# Fitting an antibody to a cro/C1-type helix-turn-helix protein

How can an antibody cover a surface where charged side chains, exposed backbone and aromatic rings lie side by side? Burying a polar group strips away its water and calls for a replacement partner, while a nonpolar group needs a close fit. The target here, a bacterial HTH cro/C1-type domain-containing protein, poses both problems. All structures and outcomes below are model predictions rather than experimental findings.

Target: MLFRRIRDLREDKDLNQSAIAGYLGIDQSTYSGYELGKVNVPIEALMKLADFHAVSLDYLTGRTNVKQAYPKE

Starting antibody Fv: VH: EVQLVQSGAEVKKPGSSVKVSCKASGYTSTMNVVSWVRQAPGQGLEWMGEILTKVGYAYYAQKFQGRVTITADESTSTAYMELSSLRSEDTAVYYCARKDLTRGRPTYWGQGTLVTVSS VL: NFMLTQPHSVSESPGKTVTISCTRSSGSIGSMPVQWYQQRPGSAPTTVIYRDSNRPSGVPDRFSGSIDSSSNSASLTISGLKTEDEADYYCQSRDDINPPVVFGGGTKLTVL

This is the structural model for those sequences.
């Protein structure tokens, strides 16, 4: 499944794929697979990416255009 | 507005190491990148490496791999660059440059630190 | 990896317009954001354009940035040239995948 905002948010921050892979604790090639839709993104990785980009999971996965996450607790 | 203040100029002998600091003040986020860029006399800008400060993940230009170490202390909003095995060609002004990742903000530059390597 | 090529120098008269080019050798110029930095003699660089065409607060609107996909280049355009614009200008981009950040070689702008 392809989540276009994963790449768009990284690109807007002017970060290479290796930087995000480092944040996630995974190989760059695995992260590239996430951006290309060649590898299913684990939910834990999506949560970390949402935290990194300070956006909701719904925004990150394209289910809304509202960036704001729901309050934690 | 973010201000970056770097440590003072240094004179070093060949074979030694130098560690330059870069302290950010003003409104800063926890998610930011600090880059280190040097400029030899009369030359252009040369990227050395950068660090994603909250995570502590640093990566380097191949030319400097093995000689440069970039670190950050999030509690003091300070990044560091250490260059080892200094040579005369390492004589340059060393700049830090900081980008806040929480908004699409421009890069802010420190004032520069002159490092002179001479015998 | 790629190179960013800038003209070594450009010159133009006060009040006129100058364009500084920044051509990417391989891969698309549009793949990652382009920044432009101004460096006056004896001073640290300052950002005049970020993410292709955005101006930081305090940068006059006579500074503009653009991308041209057909020539695989970015451009910094300065209209209404002032003598204070005399400086070195650097473009910067990065590889989408790998660590390197790439600076152009710099362009010395002379205002005569």
């Amino acid at each position: 499944m392809l989540f276009r905002r994963i790449r768009d948010l990284r690109e807007d921050k002017d970060l290479n794929q290796s930087a995000i892979a480092g944040y996630l604790g995974i190989d760059q090639s695995t992260y590239s697979g996430y951006e290309l839709g060649k590898v299913n993104v684990p939910i834990e990785a999506l949560m970390k990416l949402a935290d990194f980009h300070a956006v909701s999971l719904d925004y990150l996965t394209g289910r809304t255009n509202v960036k704001q996450a729901y309050p934690k607790e | 507005e973010v201000q970056l203040v770097q440590s003072g100029a240094e004179v070093k002998k060949p074979g030694s190491s130098v560690k330059v600091s870069c302290k950010a003040s003003g409104y800063t986020s926890t998610m930011n990148v600090v880059s280190w860029v040097r400029q030899a006399p009369g030359q252009g800008l040369e990227w050395m490496g950068e660090i994603l400060t909250k995570v502590g993940y640093a990566y380097y230009a191949q030319k400097f791999q093995g000689r440069v170490t970039i670190t950050a202390d999030e509690s003091t909003s300070t990044a560091y660059m250490e260059l080892s095995s200094l040579r005369s060609e390492d004589t340059a002004v060393y700049y830090c440059a900081r980008k806040d990742l929480t908004r699409g903000r421009p890069t802010y530059w420190g004032q520069g630190t002159l490092v002179t390597v001479s015998s | 990896n790629f190179m960013l090529t800038q003209p070594h120098s450009v010159s133009e008269s006060p009040g006129k317009t100058v364009t500084i080019s920044c051509t990417r050798s391989s891969g698309s110029i549009g793949s990652m954001p382009v920044q432009w930095y101004q460096q006056r003699p004896g001073s640290a660089p300052t950002t005049v354009i970020y993410r292709d065409s955005n101006r930081p607060s305090g940068v006059p609107d006579r500074f503009s940035g653009s991308i041209d996909s057909s020539s695989n280049s970015a451009s910094l355009t300065i209209s209404g040239l002032k003598t204070e614009d005399e400086a070195d200008y650097y473009c910067q981009s990065r590889d989408d995948i790998n660590p390197p950040v790439v600076f152009g070689g710099g362009t010395k702008l002379t205002v005569l």

Numbering is sequential along each chain. Each mutant is built on, and compared with, the best design so far, and only improvements carry forward.

## The polar loop and aromatic patch

What follows from light-chain Asp96→Lys + Asn98→Asp in CDR-L3?

Prediction: A poorer predicted binder. Position 96 keeps its backbone hydrogen bond with target Gln17 but loses its salt bridge and hydrogen bond to target Arg10, a plausible cost of reversing the charge. Position 98 still bonds to target Asn16.

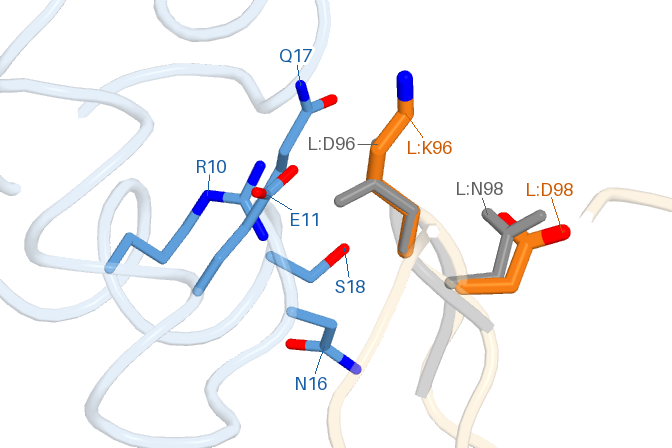
Light-chain Asp96→Lys + Asn98→Asp near target Arg10 and Asn16, with old side chains gray, new ones orange and target residues blue. In every panel, a dashed line is a polar contact in that particular model; a bond that most other predictions lack is treated as absent in the text.

How does heavy-chain Val55→Trp + Leu101→Tyr fare?

Prediction: It brings a predicted loss. Trp55 in CDR-H2 reaches target Phe52 as well as Tyr23, but Tyr101 in CDR-H3 gives up target Leu15 and retains only Lys13. Leucine may fit that spot better.

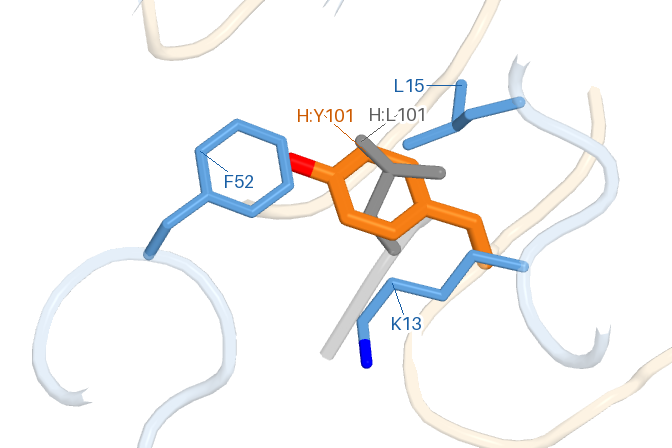
Heavy-chain Leu101→Tyr near target Lys13, Leu15 and Phe52.

What about heavy-chain Met31→Tyr + Val55→Phe?

Prediction: Predicted binding is about the same. Tyr31 in CDR-H1 rests against target Phe52 as methionine does, and Phe55 touches that ring alongside target Tyr23. Extra aromatic contact brings no evident benefit here.

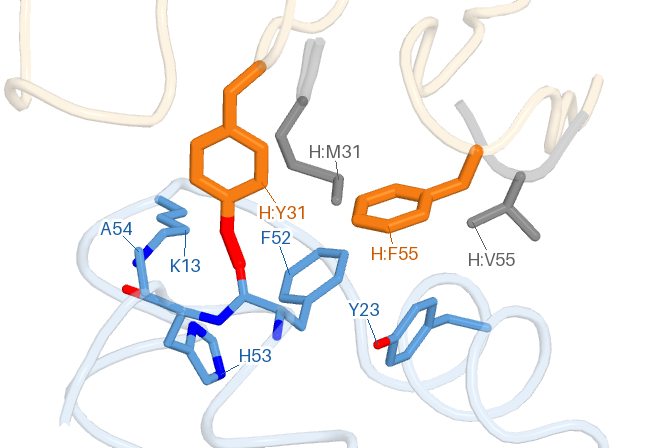
Heavy-chain Met31→Tyr + Val55→Phe near target Tyr23 and Phe52.

What does heavy-chain Lys99→Tyr + light-chain Asn98→Leu do?

Prediction: It causes a large predicted loss, and the antibody cannot be placed reliably. Lys99 had formed a salt bridge with target Asp14 and bonded to the backbone of Lys13 and Asp14. Its removal is the likelier cause, since Asn98 had bonded through its own backbone.

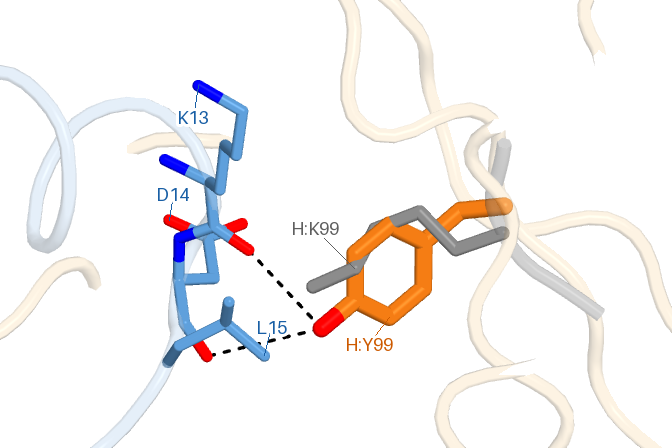
Heavy-chain Lys99→Tyr near target Lys13 and Asp14.

How does heavy-chain Met31→Arg + Lys99→Arg compare?

Prediction: It is a better predicted binder, and both mutations carry forward. Arg31 trades packing against target Phe52 for hydrogen bonds to the backbone of Asp51 and Phe52, and touches target Ala54. Arg99 keeps lysine's backbone partners, while the salt bridge with target Asp14 passes to light-chain Arg94. Arginine's several donors probably suit exposed carbonyls, though neither mutation is tested alone.

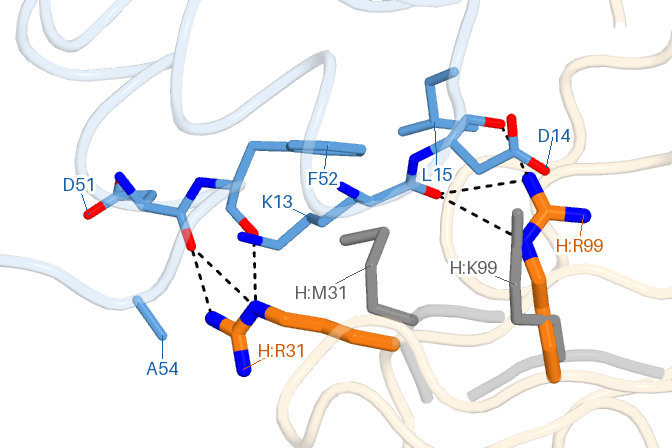
Heavy-chain Met31→Arg + Lys99→Arg near target Lys13, Asp14, Asp51 and Phe52.

## CDR-L3 and CDR-H3

What is the effect of light-chain Ile97→Lys + Pro99→Thr?

Prediction: A predicted loss. Lys97 keeps the backbone bonds to target Ser18 and adds one to Gln17, but loses isoleucine's contact with target Gln28. Position 99 only grazes the target either way, so proline may matter by shaping the loop.

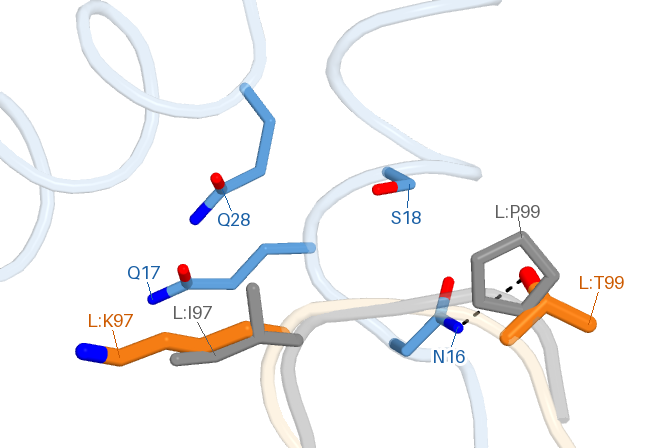
Light-chain Ile97→Lys + Pro99→Thr near target Ser18 and Gln28.

What if the pairing is light-chain Ile97→Lys + Asn98→Asp?

Prediction: There is no clear predicted change. Contact with target Gln28 disappears again, while backbone bonds to target Ser18 and Asn16 persist. This points toward proline's removal as the previous mutant's problem, unless Asp98 compensates here.

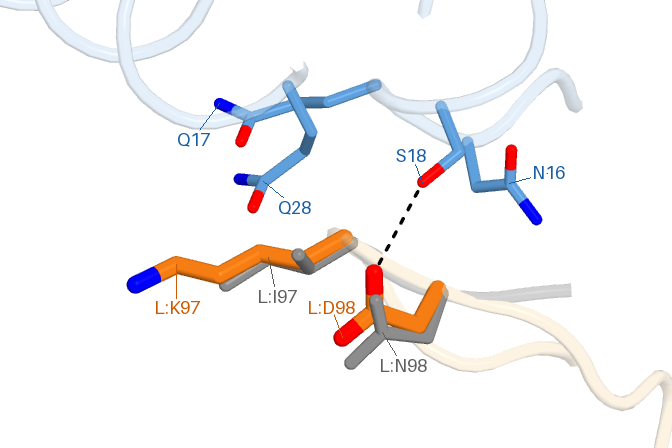
Light-chain Ile97→Lys + Asn98→Asp near target Asn16, Ser18 and Gln28.

Where does heavy-chain Leu101→Ile + light-chain Asp95→Tyr lead?

Prediction: To a much poorer predicted binder. Position 101 stays against target Lys13 but exchanges Leu15 for Phe52. Position 95 merely brushes target Asn16 before and after. These modest shifts do not explain the size of the loss.

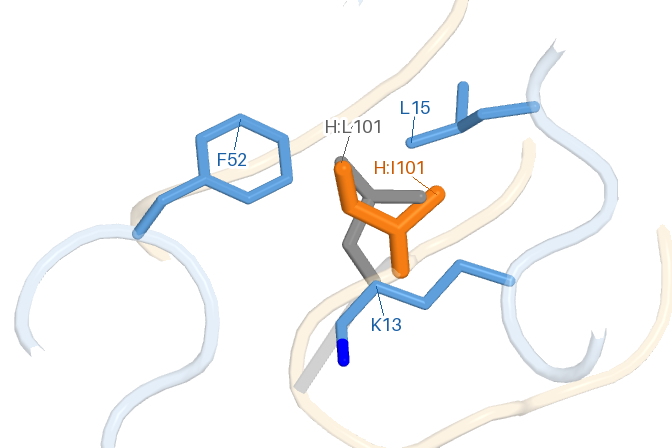
Heavy-chain Leu101→Ile near target Lys13, Leu15 and Phe52.

## The rim and centre of the site

What comes of heavy-chain Thr30→Pro + light-chain Asp52→Asn?

Prediction: Predicted binding stays roughly level. Neither position, in CDR-H1 and CDR-L2 respectively, holds a lasting target contact with either side chain.

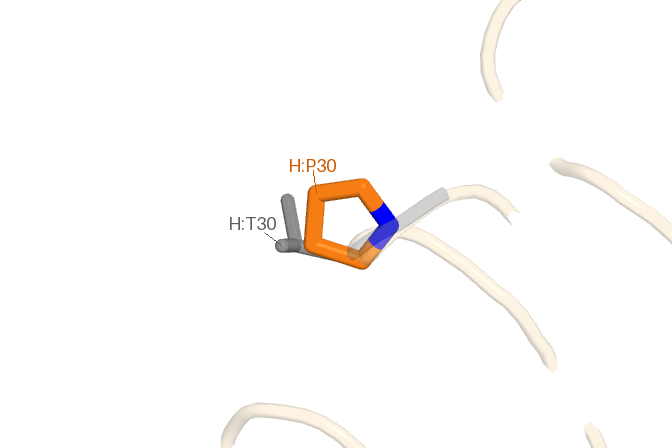
Heavy-chain Thr30→Pro, with no target residue close enough to draw.

And heavy-chain Arg99→Asn + light-chain Pro33→Asn?

Prediction: The predicted loss is large, and no dependable bound arrangement emerges. Arg99 had bonded to the backbone of target Lys13 and Asp14, while Pro33 in CDR-L1 lay against that aspartate. Asparagine at 99, like tyrosine earlier, lacks a long cationic side chain, which may explain both results, although each involves a second mutation.

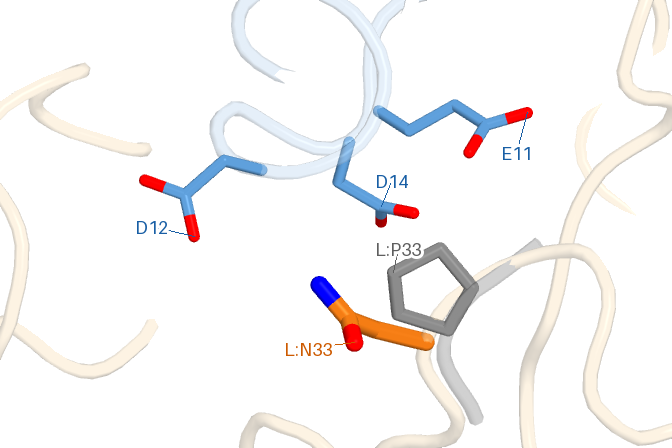
Light-chain Pro33→Asn near target Glu11, Asp12 and Asp14.

## CDR-H2 and the target helices

What happens with heavy-chain Leu52→Ile + Tyr57→Phe?

Prediction: Neither a predicted gain nor a loss. Ile52 touches target Ala19 in place of Phe52. Phe57 keeps target Gly22 and adds Ala19, suggesting that the ring can cover these small residues without its hydroxyl.

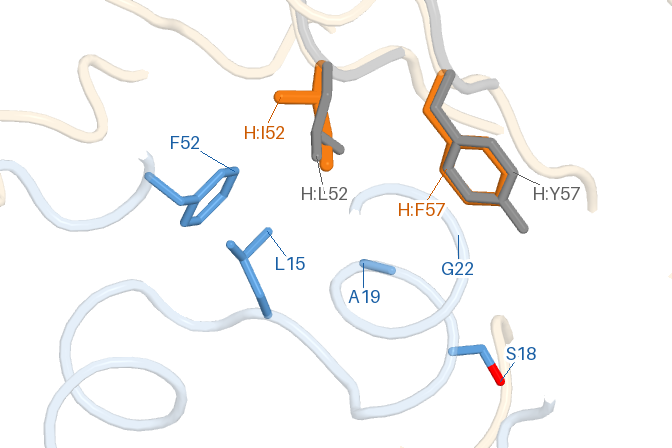
Heavy-chain Leu52→Ile + Tyr57→Phe near target Ala19, Gly22 and Phe52.

How does heavy-chain Lys54→Phe + light-chain Asp96→Lys turn out?

Prediction: It gives a predicted gain, and both mutations are kept. Position 54, previously without a stable contact, now lies against target Phe52, joined by heavy-chain Val55. Lys96 again gives up target Arg10, and light-chain Arg51 replaces Arg94 in the salt bridge to target Asp14. Because Lys96 also appears in a poorer mutant, aromatic packing is the likelier benefit, though the backgrounds differ.

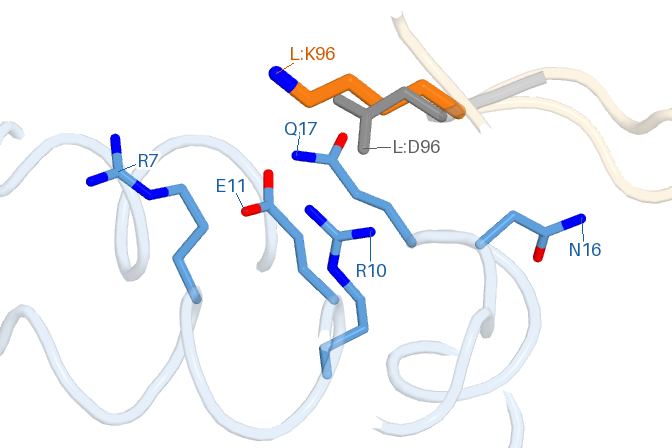
Light-chain Asp96→Lys near target Arg10, Glu11 and Gln17.

## The target's aspartates and neighbouring backbone

What results from heavy-chain Gly104→His + light-chain Pro33→Lys?

Prediction: A better predicted binder, which becomes the best design so far. His104 in CDR-H3 hydrogen-bonds to target Asp12, where glycine had no lasting contact. Lys33 still touches target Asp14 and adds a backbone hydrogen bond to it, plausibly through the NH that proline lacks. Light-chain Arg51 moves its salt bridge to target Asp12. Either mutation, or both, could be responsible.

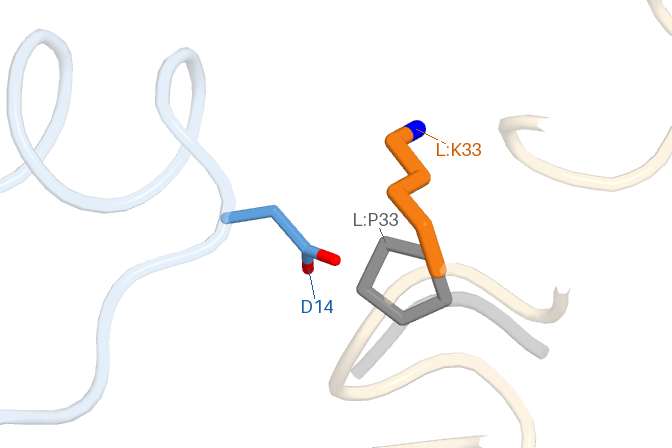
Light-chain Pro33→Lys near target Asp14.

What does light-chain Asp52→Asn + Asn98→Asp yield?

Prediction: A comparable predicted binder. Position 52 remains out of steady contact. Asp98 keeps the backbone bond to target Asn16 and adds a hydrogen bond to target Ser18, perhaps only repaying the cost of shedding water.

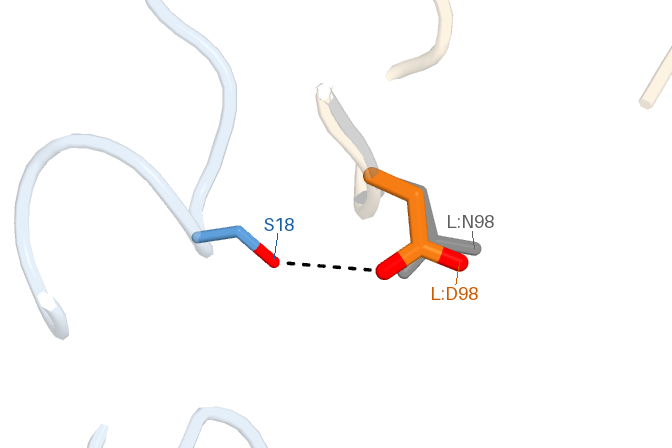
Light-chain Asn98→Asp near target Ser18.

How does light-chain Ile97→Lys + Asn98→Asp behave in this background?

Prediction: Again, predicted binding hardly moves. Backbone bonds to target Ser18 and Asn16 survive, and this time lysine preserves the contact with target Gln28. Reliance on backbone probably explains the tolerance.

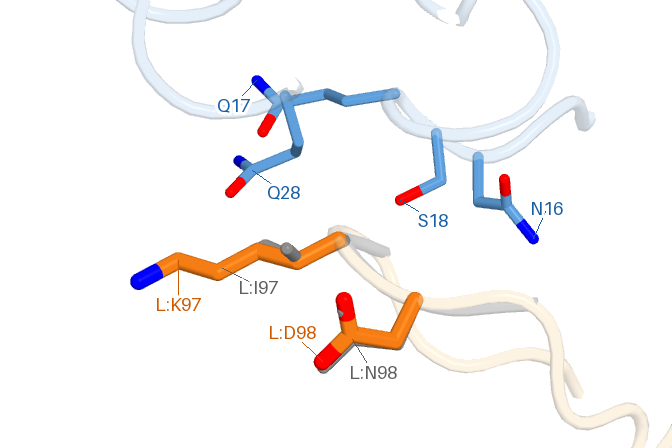
Light-chain Ile97→Lys + Asn98→Asp near target Asn16, Ser18 and Gln28.

What about heavy-chain Leu101→Trp + light-chain Met32→His?

Prediction: This is a far poorer predicted binder. Trp101 keeps target Lys13 and Leu15 and reaches Phe52, but heavy-chain Phe54 loses that ring, possibly through crowding. His32 gains a hydrogen bond to target Asp14 while dropping methionine's contact with Leu15. The new contacts may displace more useful ones.

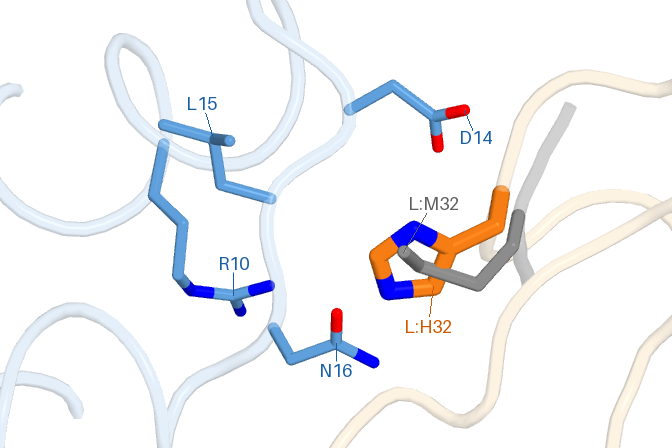
Light-chain Met32→His near target Asp14 and Leu15.

What follows from heavy-chain Arg31→His + light-chain Asn98→Ser?

Prediction: A predicted loss. His31 only skims target Asp51 and Phe52, apparently too short to make arginine's bonds to their backbone. Ser98 retains the bond to target Asn16, making position 31 the likelier cause.

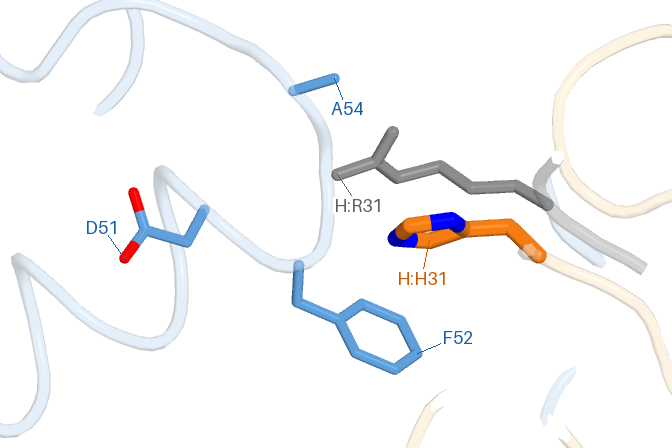
Heavy-chain Arg31→His near target Asp51, Phe52 and Ala54.

## The whole interface

The best design overall combines heavy-chain Met31→Arg + Lys54→Phe + Lys99→Arg + Gly104→His with light-chain Pro33→Lys + Asp96→Lys. It is a far better predicted binder than the start, with a confidently modelled interface.

Final design: VH: EVQLVQSGAEVKKPGSSVKVSCKASGYTSTRNVVSWVRQAPGQGLEWMGEILTFVGYAYYAQKFQGRVTITADESTSTAYMELSSLRSEDTAVYYCARRDLTRHRPTYWGQGTLVTVSS VL: NFMLTQPHSVSESPGKTVTISCTRSSGSIGSMKVQWYQQRPGSAPTTVIYRDSNRPSGVPDRFSGSIDSSSNSASLTISGLKTEDEADYYCQSRDKINPPVVFGGGTKLTVL

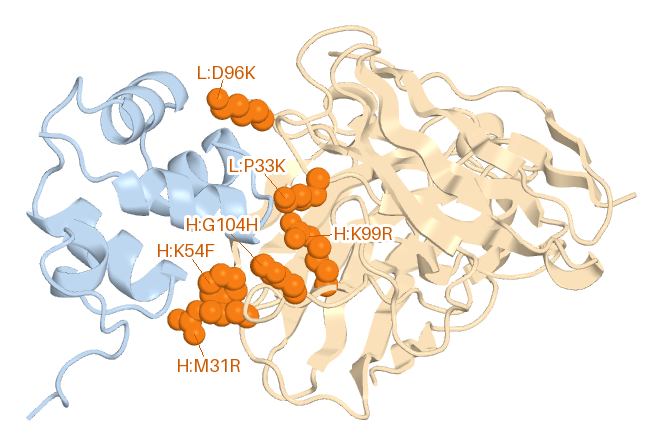
The final complex, with the target pale blue, the binder pale orange and side chains that differ from the start as orange spheres.

The predictions favor hydrogen-bond donors around target Asp12, Lys13 and Asp14: a long cation at heavy-chain 99, histidine at heavy-chain 104 and an available backbone NH at light-chain 33. Around target Phe52, they favor heavy-chain Arg31 for the backbone and heavy-chain Phe54 for the ring. Target Leu15 appears best covered by heavy-chain Leu101 and light-chain Met32. Light-chain 96 to 98 hold target Asn16 to Ser18 mainly through backbone and accept some variation, with light-chain Pro99 perhaps supporting the loop.

Because the mutations come in pairs, these assignments remain inferences. The predictions argue against removing the cation at heavy-chain 99, shortening heavy-chain Arg31, or placing an aromatic or β-branched side chain at heavy-chain 101.